Interviewer: The target is the ATP synthase epsilon chain from Proteiniclasticum sp. QWL-01: MHLKIVTMEQTLWDEEILSIQAESPTGQFVILSHHAPLIAMTIPSPTVLTLADRQKKILYTGDGILRVLNNEVIFITDQAEWKEALDATGIRAQLATVERELTSPGAPTHLKEEKIRLTAQLKTALLPE

The starting minibinder is: MIYVRVEYEENGKEKYQDFESERKNQIRALIDAFKEMQEKGIKPIGAFFSLDKEKLKQLKSVF

Backbone model:
């Protein structure tokens, strides 16, 4: 099954895979070869690729749209980053700062979205390979 | 201004709905449009976007 993962900035993946696990607002789902046509929305979460050699590759993906058609998967997301590039210590510090600011009256509205992103990035960084 | 066209199927016929977005990120504009379609109970089958309303017929598919 061919997978392409894209953001506005780059193509992160454009190769064959065995499966992709992602998360929609209604829960986690897995796409295998010869899946029926599908368009699904995704939320900020870990995304897991299983390769032909059964090796796994793990990345953070933000809000996005995943389309399955004719054994091809296109995953368009507003942000993506490989697990190995995520700095768990830095993410913990940023999350602590955001959580403190959210306790203040009049906190900027974007902080709730930042908390969701940082929480998902941290979860991705801490997943076992 | 980002212009988004979401395609869908109704009774075996292809239809579309157009959206205008003040978002700076084209992917976020697309996500907003899909969310609105889902809230209406409509399942999208494709999408296009453009920075120019008059070029909607020349929209590049996001897929």
């Amino acid at each position: 099954m061919h997978l392409k993962i894209v953001t506005m900035e780059q193509t992160l993946w454009d190769e064959e895979i065995l499966s992709i696990q992602a998360e929609s607002p209604t829960g986690q789902f897995v796409i295998l070869s010869h899946h029926a046509p599908l368009i699904a929305m995704t939320i900020p979460s870990p995304t897991v690729l299983t390769l032909a050699d059964r090796q796994k590759k793990i990345l953070y993906t933000g809000d996005g749209i995943l389309r399955v058609l004719n054994n091809e998967v296109i995953f368009i997301t507003d942000q993506a980053e490989w697990k190995e590039a995520l700095d768990a210590t830095g993410i913990r510090a940023q999350l602590a700062t955001v959580e403190r600011e959210l306790t203040s009256p009049g906190a900027p509205t974007h902080l709730k979205e930042e908390k969701i992103r940082l929480t998902a990035q941290l979860k991705t960084a801490l997943l076992p390979e | 201004m980002i212009y988004v066209r979401v395609e869908y199927e109704e009774n075996g016929k292809e239809k579309y709905q157009d959206f205008e977005s003040e978002r700076k990120n084209q992917i976020r504009a697309l996500i907003d449009a899909f969310k609105e379609m889902q809230e209406k109970g409509i399942k999208p089958i494709g999408a296009f976007f453009s920075l120019d309303k008059e070029k909607l017929k020349q929209l590049k598919s996001v897929f």

Designer: Every structure and outcome here is a prediction, with no affinity measurements behind it.

Interviewer: Does the binder mutant Q38→E/F63→V outperform the starting design?

Designer: No, it is predicted to underperform. Position 38, on the binder's helix, still meets target M41. The loop residue F63 lies against target I65, R67, I74 and I76, whereas valine keeps only R67, adding a backbone hydrogen bond. Lost hydrophobic contact is a plausible cause, though the new charge may contribute.

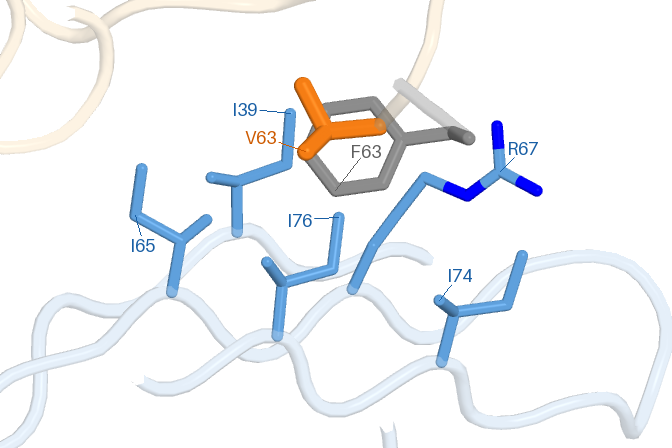
F63→V beside target I65, R67, I74 and I76, with the old side chain gray, the new orange and the target blue. These views use one predicted model apiece and draw its polar contacts as dashes; the description keeps to bonds found in a majority of the models.

Interviewer: Does N25→S/I45→V/F63→S favour binding or disfavour it?

Designer: It strongly disfavours it, and the prediction finds no reliable placement. N25 and I45 only graze the target, so I suspect the exchange of F63's ring for a small polar group.

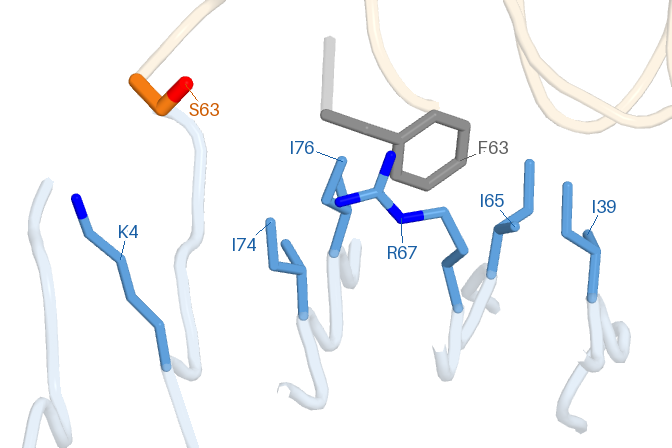
F63→S, overlaid on the parent's pose, near target I65, R67, I74 and I76.

Interviewer: Would ordering L30→D/I31→M give me a better binder?

Designer: No, a worse one is predicted, with an uncertain pose. Both helix residues rest on target I65 in the parent, and I31 also meets target D63 and G64. Aspartate probably suits that greasy spot poorly.

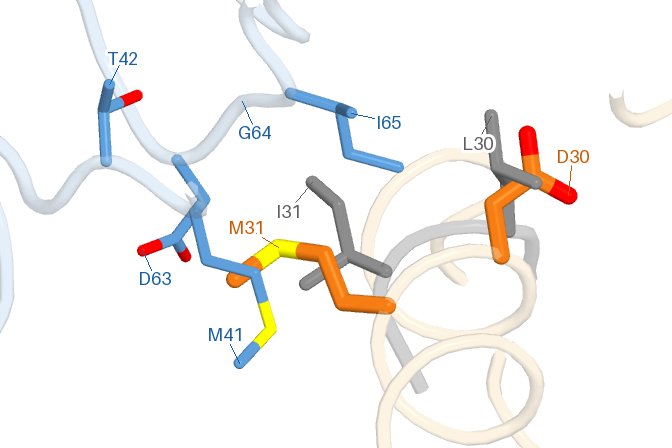
L30→D/I31→M near target D63, G64 and I65.

Interviewer: What would you expect from N25→V/I31→S/I45→A?

Designer: Expect much weaker binding, with no dependable pose. I31 has the most substantial contacts of these residues, and serine is probably too small and polar to replace it.

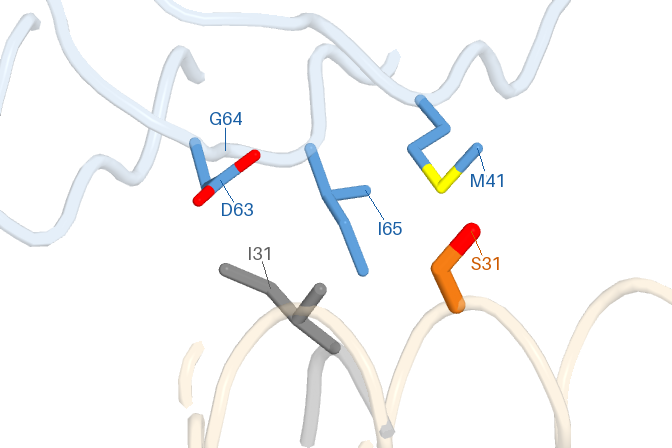
I31→S near target D63, G64 and I65.

Interviewer: How does I27→Q/F34→L/F63→W alter recognition?

Designer: Predicted recognition worsens sharply, leaving the pose unresolved. In the parent, helix residue I27 sits among target T7, M8, I76, T77 and D78, while F34 covers target I39, M41 and I65. With F63 also replaced, much of the hydrophobic face changes at once, so I cannot assign blame.

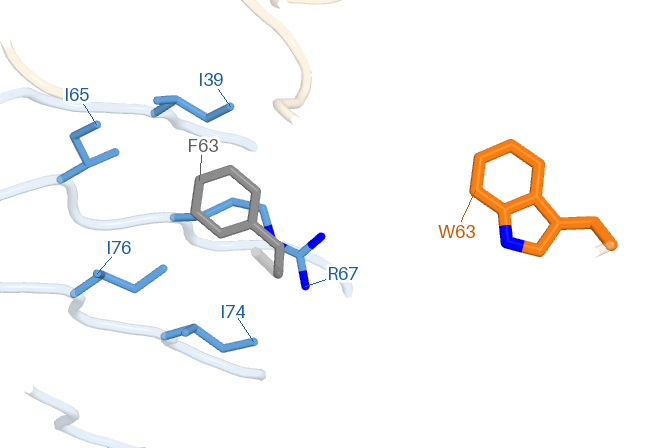
F63→W, overlaid on the parent's pose, near target I65, R67, I74 and I76.

Interviewer: After Q26→Y/K55→P, does the binder attach better?

Designer: Yes, it is predicted to, and this becomes the parent. Tyrosine meets target M8 as glutamine does, perhaps giving methionine a broader surface, and binder N25 now settles against M8 too. Position 55, in a loop, stays off the target, though proline could help indirectly.

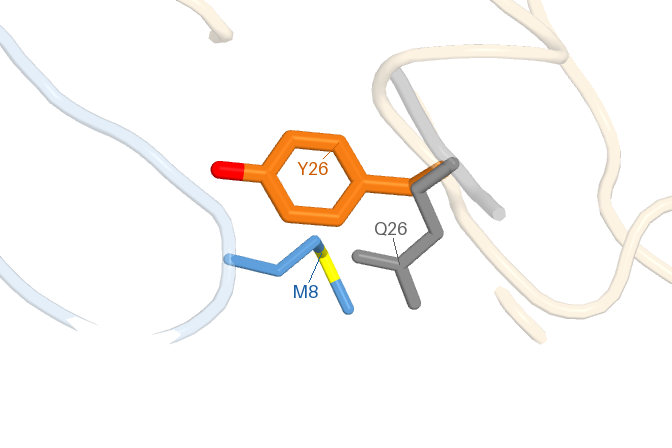
Q26→Y beside target M8.

Interviewer: Does Y26→T/V62→W outperform that parent?

Designer: No, it underperforms in the prediction. Threonine scarcely reaches target M8, while tryptophan presses on target I76, which valine only brushes. The added bulk may not make up for the loosened contact, or may itself fit badly.

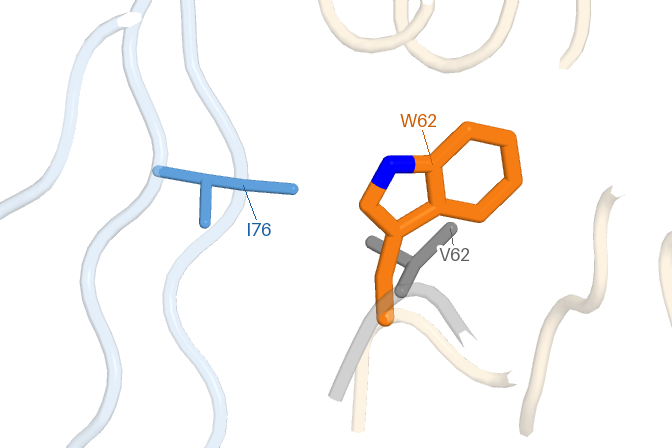
V62→W beside target I76.

Interviewer: Does L30→V/L56→G favour binding?

Designer: It is predicted to, so both substitutions carry forward. Valine only skims target I65 and I76, where leucine leans on I65, and loop position 56 has no lasting contact. Binder R28 gains contact with target D63, while F63 loses target I76. The helix may seat differently, but the contacts offer no clear explanation.

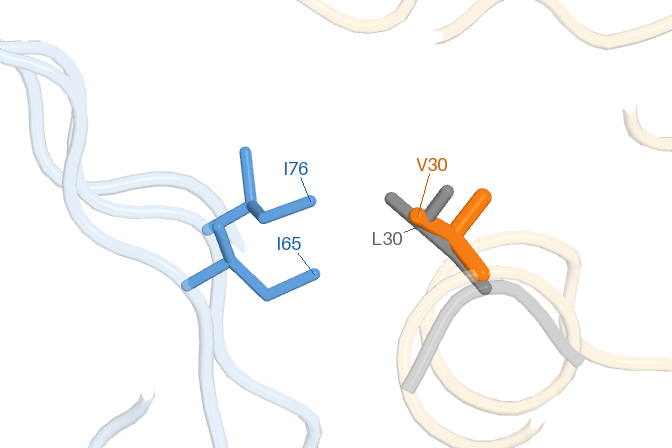
L30→V near target I65 and I76.

Interviewer: Would ordering E14→I/F49→W/Q58→N give me a better binder?

Designer: Yes, a better one is predicted, and it becomes the parent. None of these strand and loop positions holds onto the target before or after, and binder K35 loses a salt bridge to target D63. Any benefit may come through the binder's own fold.

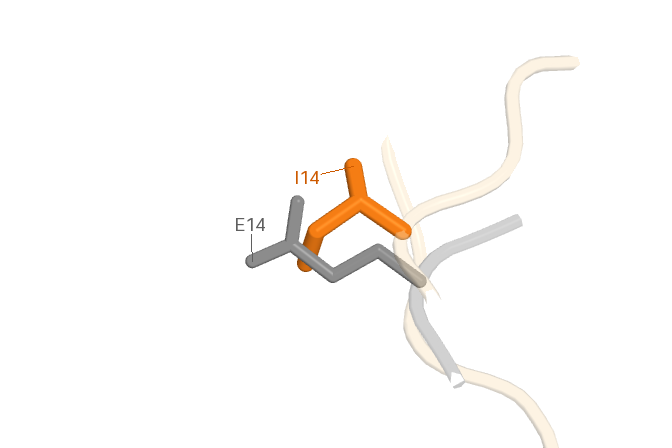
E14→I, with no target residue close enough to draw.

Interviewer: What would you expect from R23→E/A33→V/Q38→A?

Designer: Expect stronger binding, probably, so these are kept. Positions 23 and 33 stay off the target, and 38 still just brushes target M41. Elsewhere, N25 gains a hydrogen bond to target M8's backbone, and I27 gains target V6 and M8. Y26, R28 and V62 give up packing on target M8, D63 and I76, respectively. I infer a helpful shift in seating.

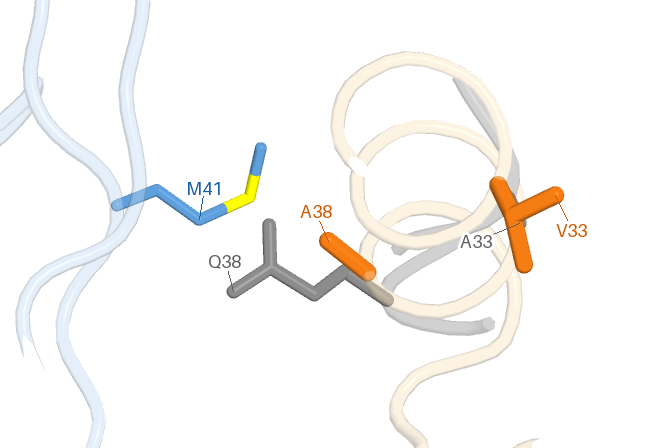
Q38→A/A33→V with target M41.

Interviewer: How does V30→A/K35→L/I45→A alter recognition?

Designer: Predicted recognition worsens. Positions 30 and 45 remain marginal contacts. Leucine preserves helix residue K35's contact with target M41 but cannot form its salt bridge to target D63, which this parent has regained. That loss may matter, as may the smaller side chains, despite V62 gaining target I76 and F63 gaining target I39.

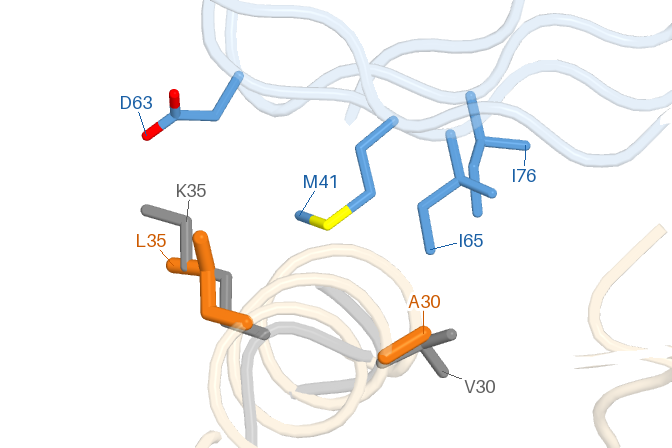
K35→L/V30→A near target M41, D63, I65 and I76.

Interviewer: After R28→T/F34→Y/F63→L, does it attach better?

Designer: No, far less well in the prediction, with no trustworthy pose. Threonine cannot reproduce R28's salt bridges to target D63 and D78. Tyrosine adds a hydroxyl where F34 meets target M41 and I65, and leucine removes F63's ring. Any of these could hurt.

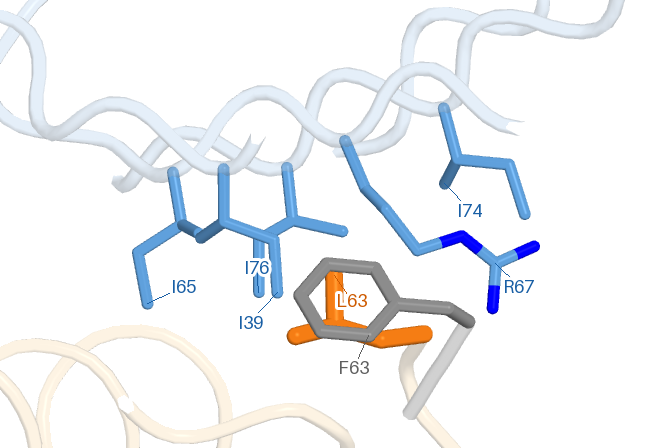
F63→L near target I65, R67 and I74.

Interviewer: Does I27→M/G46→L outperform the parent?

Designer: No, it is predicted to underperform badly. Methionine keeps most of I27's partners but loses target T77, and strand position 46 no longer grazes target I39. N25's hydrogen bond and F34's contact with target M41 vanish, although Y26 and V62 regain contacts. Either the flexible methionine or the bulk replacing glycine could unseat the binder.

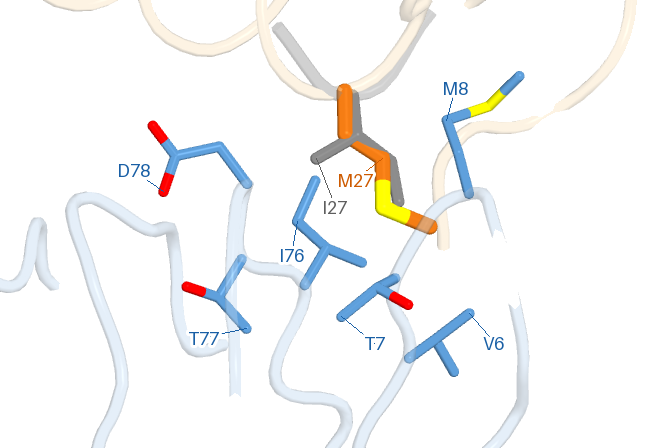
I27→M among target V6, T7, M8, I76 and T77.

Interviewer: Does I27→R/R28→A/V62→L favour binding or disfavour it?

Designer: The prediction disfavours it. Arginine at 27 hydrogen-bonds to target T7's backbone but loses target T77, and alanine at 28 forfeits the salt bridges. Leucine at 62 settles on target I65 and I76, and V30 and F63 gain contact there too. Extra packing apparently cannot offset lost charge pairing and an arginine in hydrophobic surroundings.

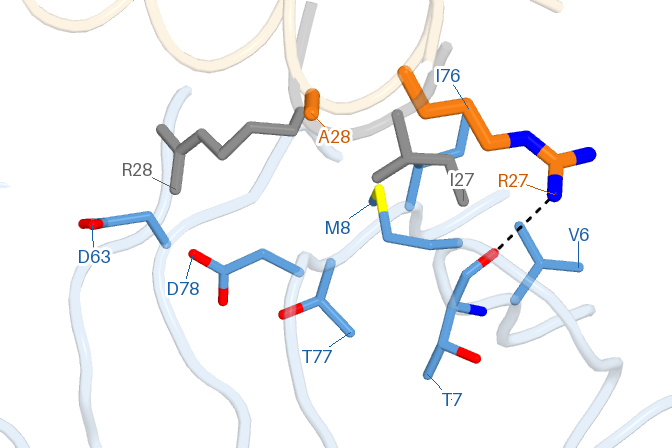
I27→R/R28→A near target T7, M8, D63, I76 and D78.

Interviewer: Would ordering F34→H/F63→V give me a better binder?

Designer: No, a far worse one is predicted. Histidine still meets target M41 and I65. Valine trades target I74 for I76 and hydrogen-bonds through the backbone to target R67, while N25 loses its hydrogen bond. Similar partners remain, so perhaps these smaller or more polar residues cover them less well.

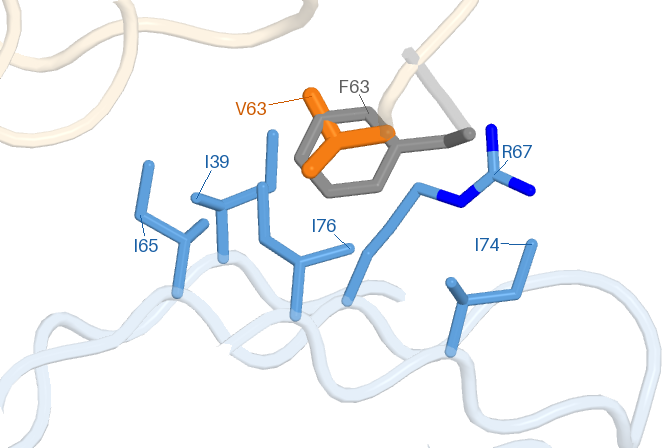
F63→V near target I65, R67, I74 and I76.

Interviewer: What would you expect from I31→N/P44→V/F63→I?

Designer: Expect much weaker binding, likely, and no settled pose. The parent's I31 nestles against target D63, G64, I65, T77 and D78, where a polar amide may fit poorly. F63's ring also goes, as does loop residue P44, which only skims target I39.

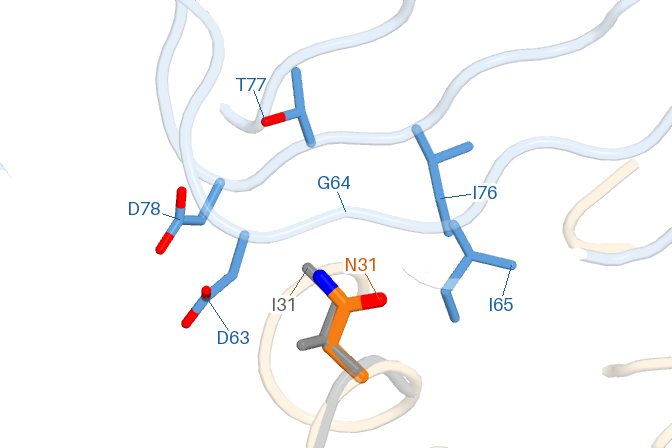
I31→N, overlaid on the parent's pose, near target D63, G64, I65, T77 and D78.

Interviewer: How does R28→Y/F63→M alter recognition?

Designer: Predicted recognition worsens greatly, and the placement is uncertain. Tyrosine offers no positive charge to target D63 and D78, and methionine may not match F63's flat ring against target I65, R67 and I74.

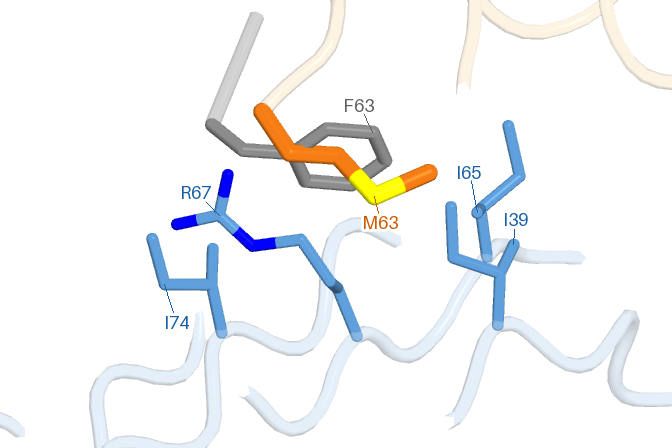
F63→M near target I65, R67 and I74.

Interviewer: Which design is best overall?

Designer: The one carrying E14→I/R23→E/Q26→Y/L30→V/A33→V/Q38→A/F49→W/K55→P/L56→G/Q58→N. It is predicted to bind far better than the start, with a confidently modelled interface: MIYVRVEYEENGKIKYQDFESEEKNYIRAVIDVFKEMAEKGIKPIGAFWSLDKEPGKNLKSVF

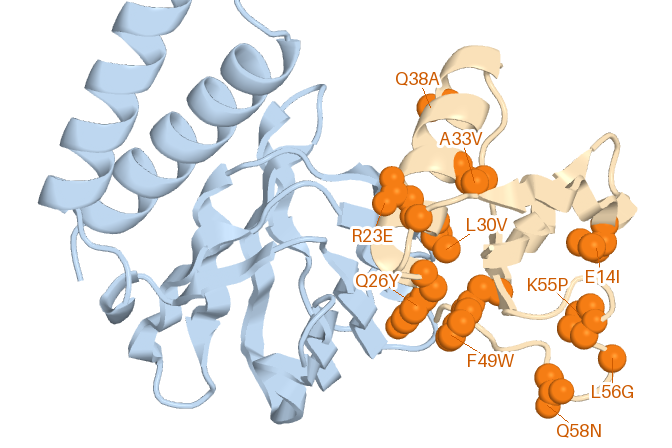
The final complex, with the target pale blue, the binder pale orange and side chains that differ from the start as orange spheres.

Interviewer: What does this target want from a binder?

Designer: The predictions favour hydrophobic cover for its strands: branched I27 against target V6, T7, M8, I76 and T77, I31 over target G64 and I65, F34 on target M41 and I65, and F63 against target I65, R67 and I74. Around these, they favour positive R28 and K35 facing the target's aspartates, and N25 hydrogen-bonding to target M8's backbone.

The predicted gains come from changes at the rim or away from the interface. Every mutant replacing I27, R28, I31, F34, K35 or F63 fares worse, though no substitution appears alone. On that evidence, avoid polar residues in the hydrophobic centre, removal of those positive charges, and replacement of either phenylalanine, even with another hydrophobic residue.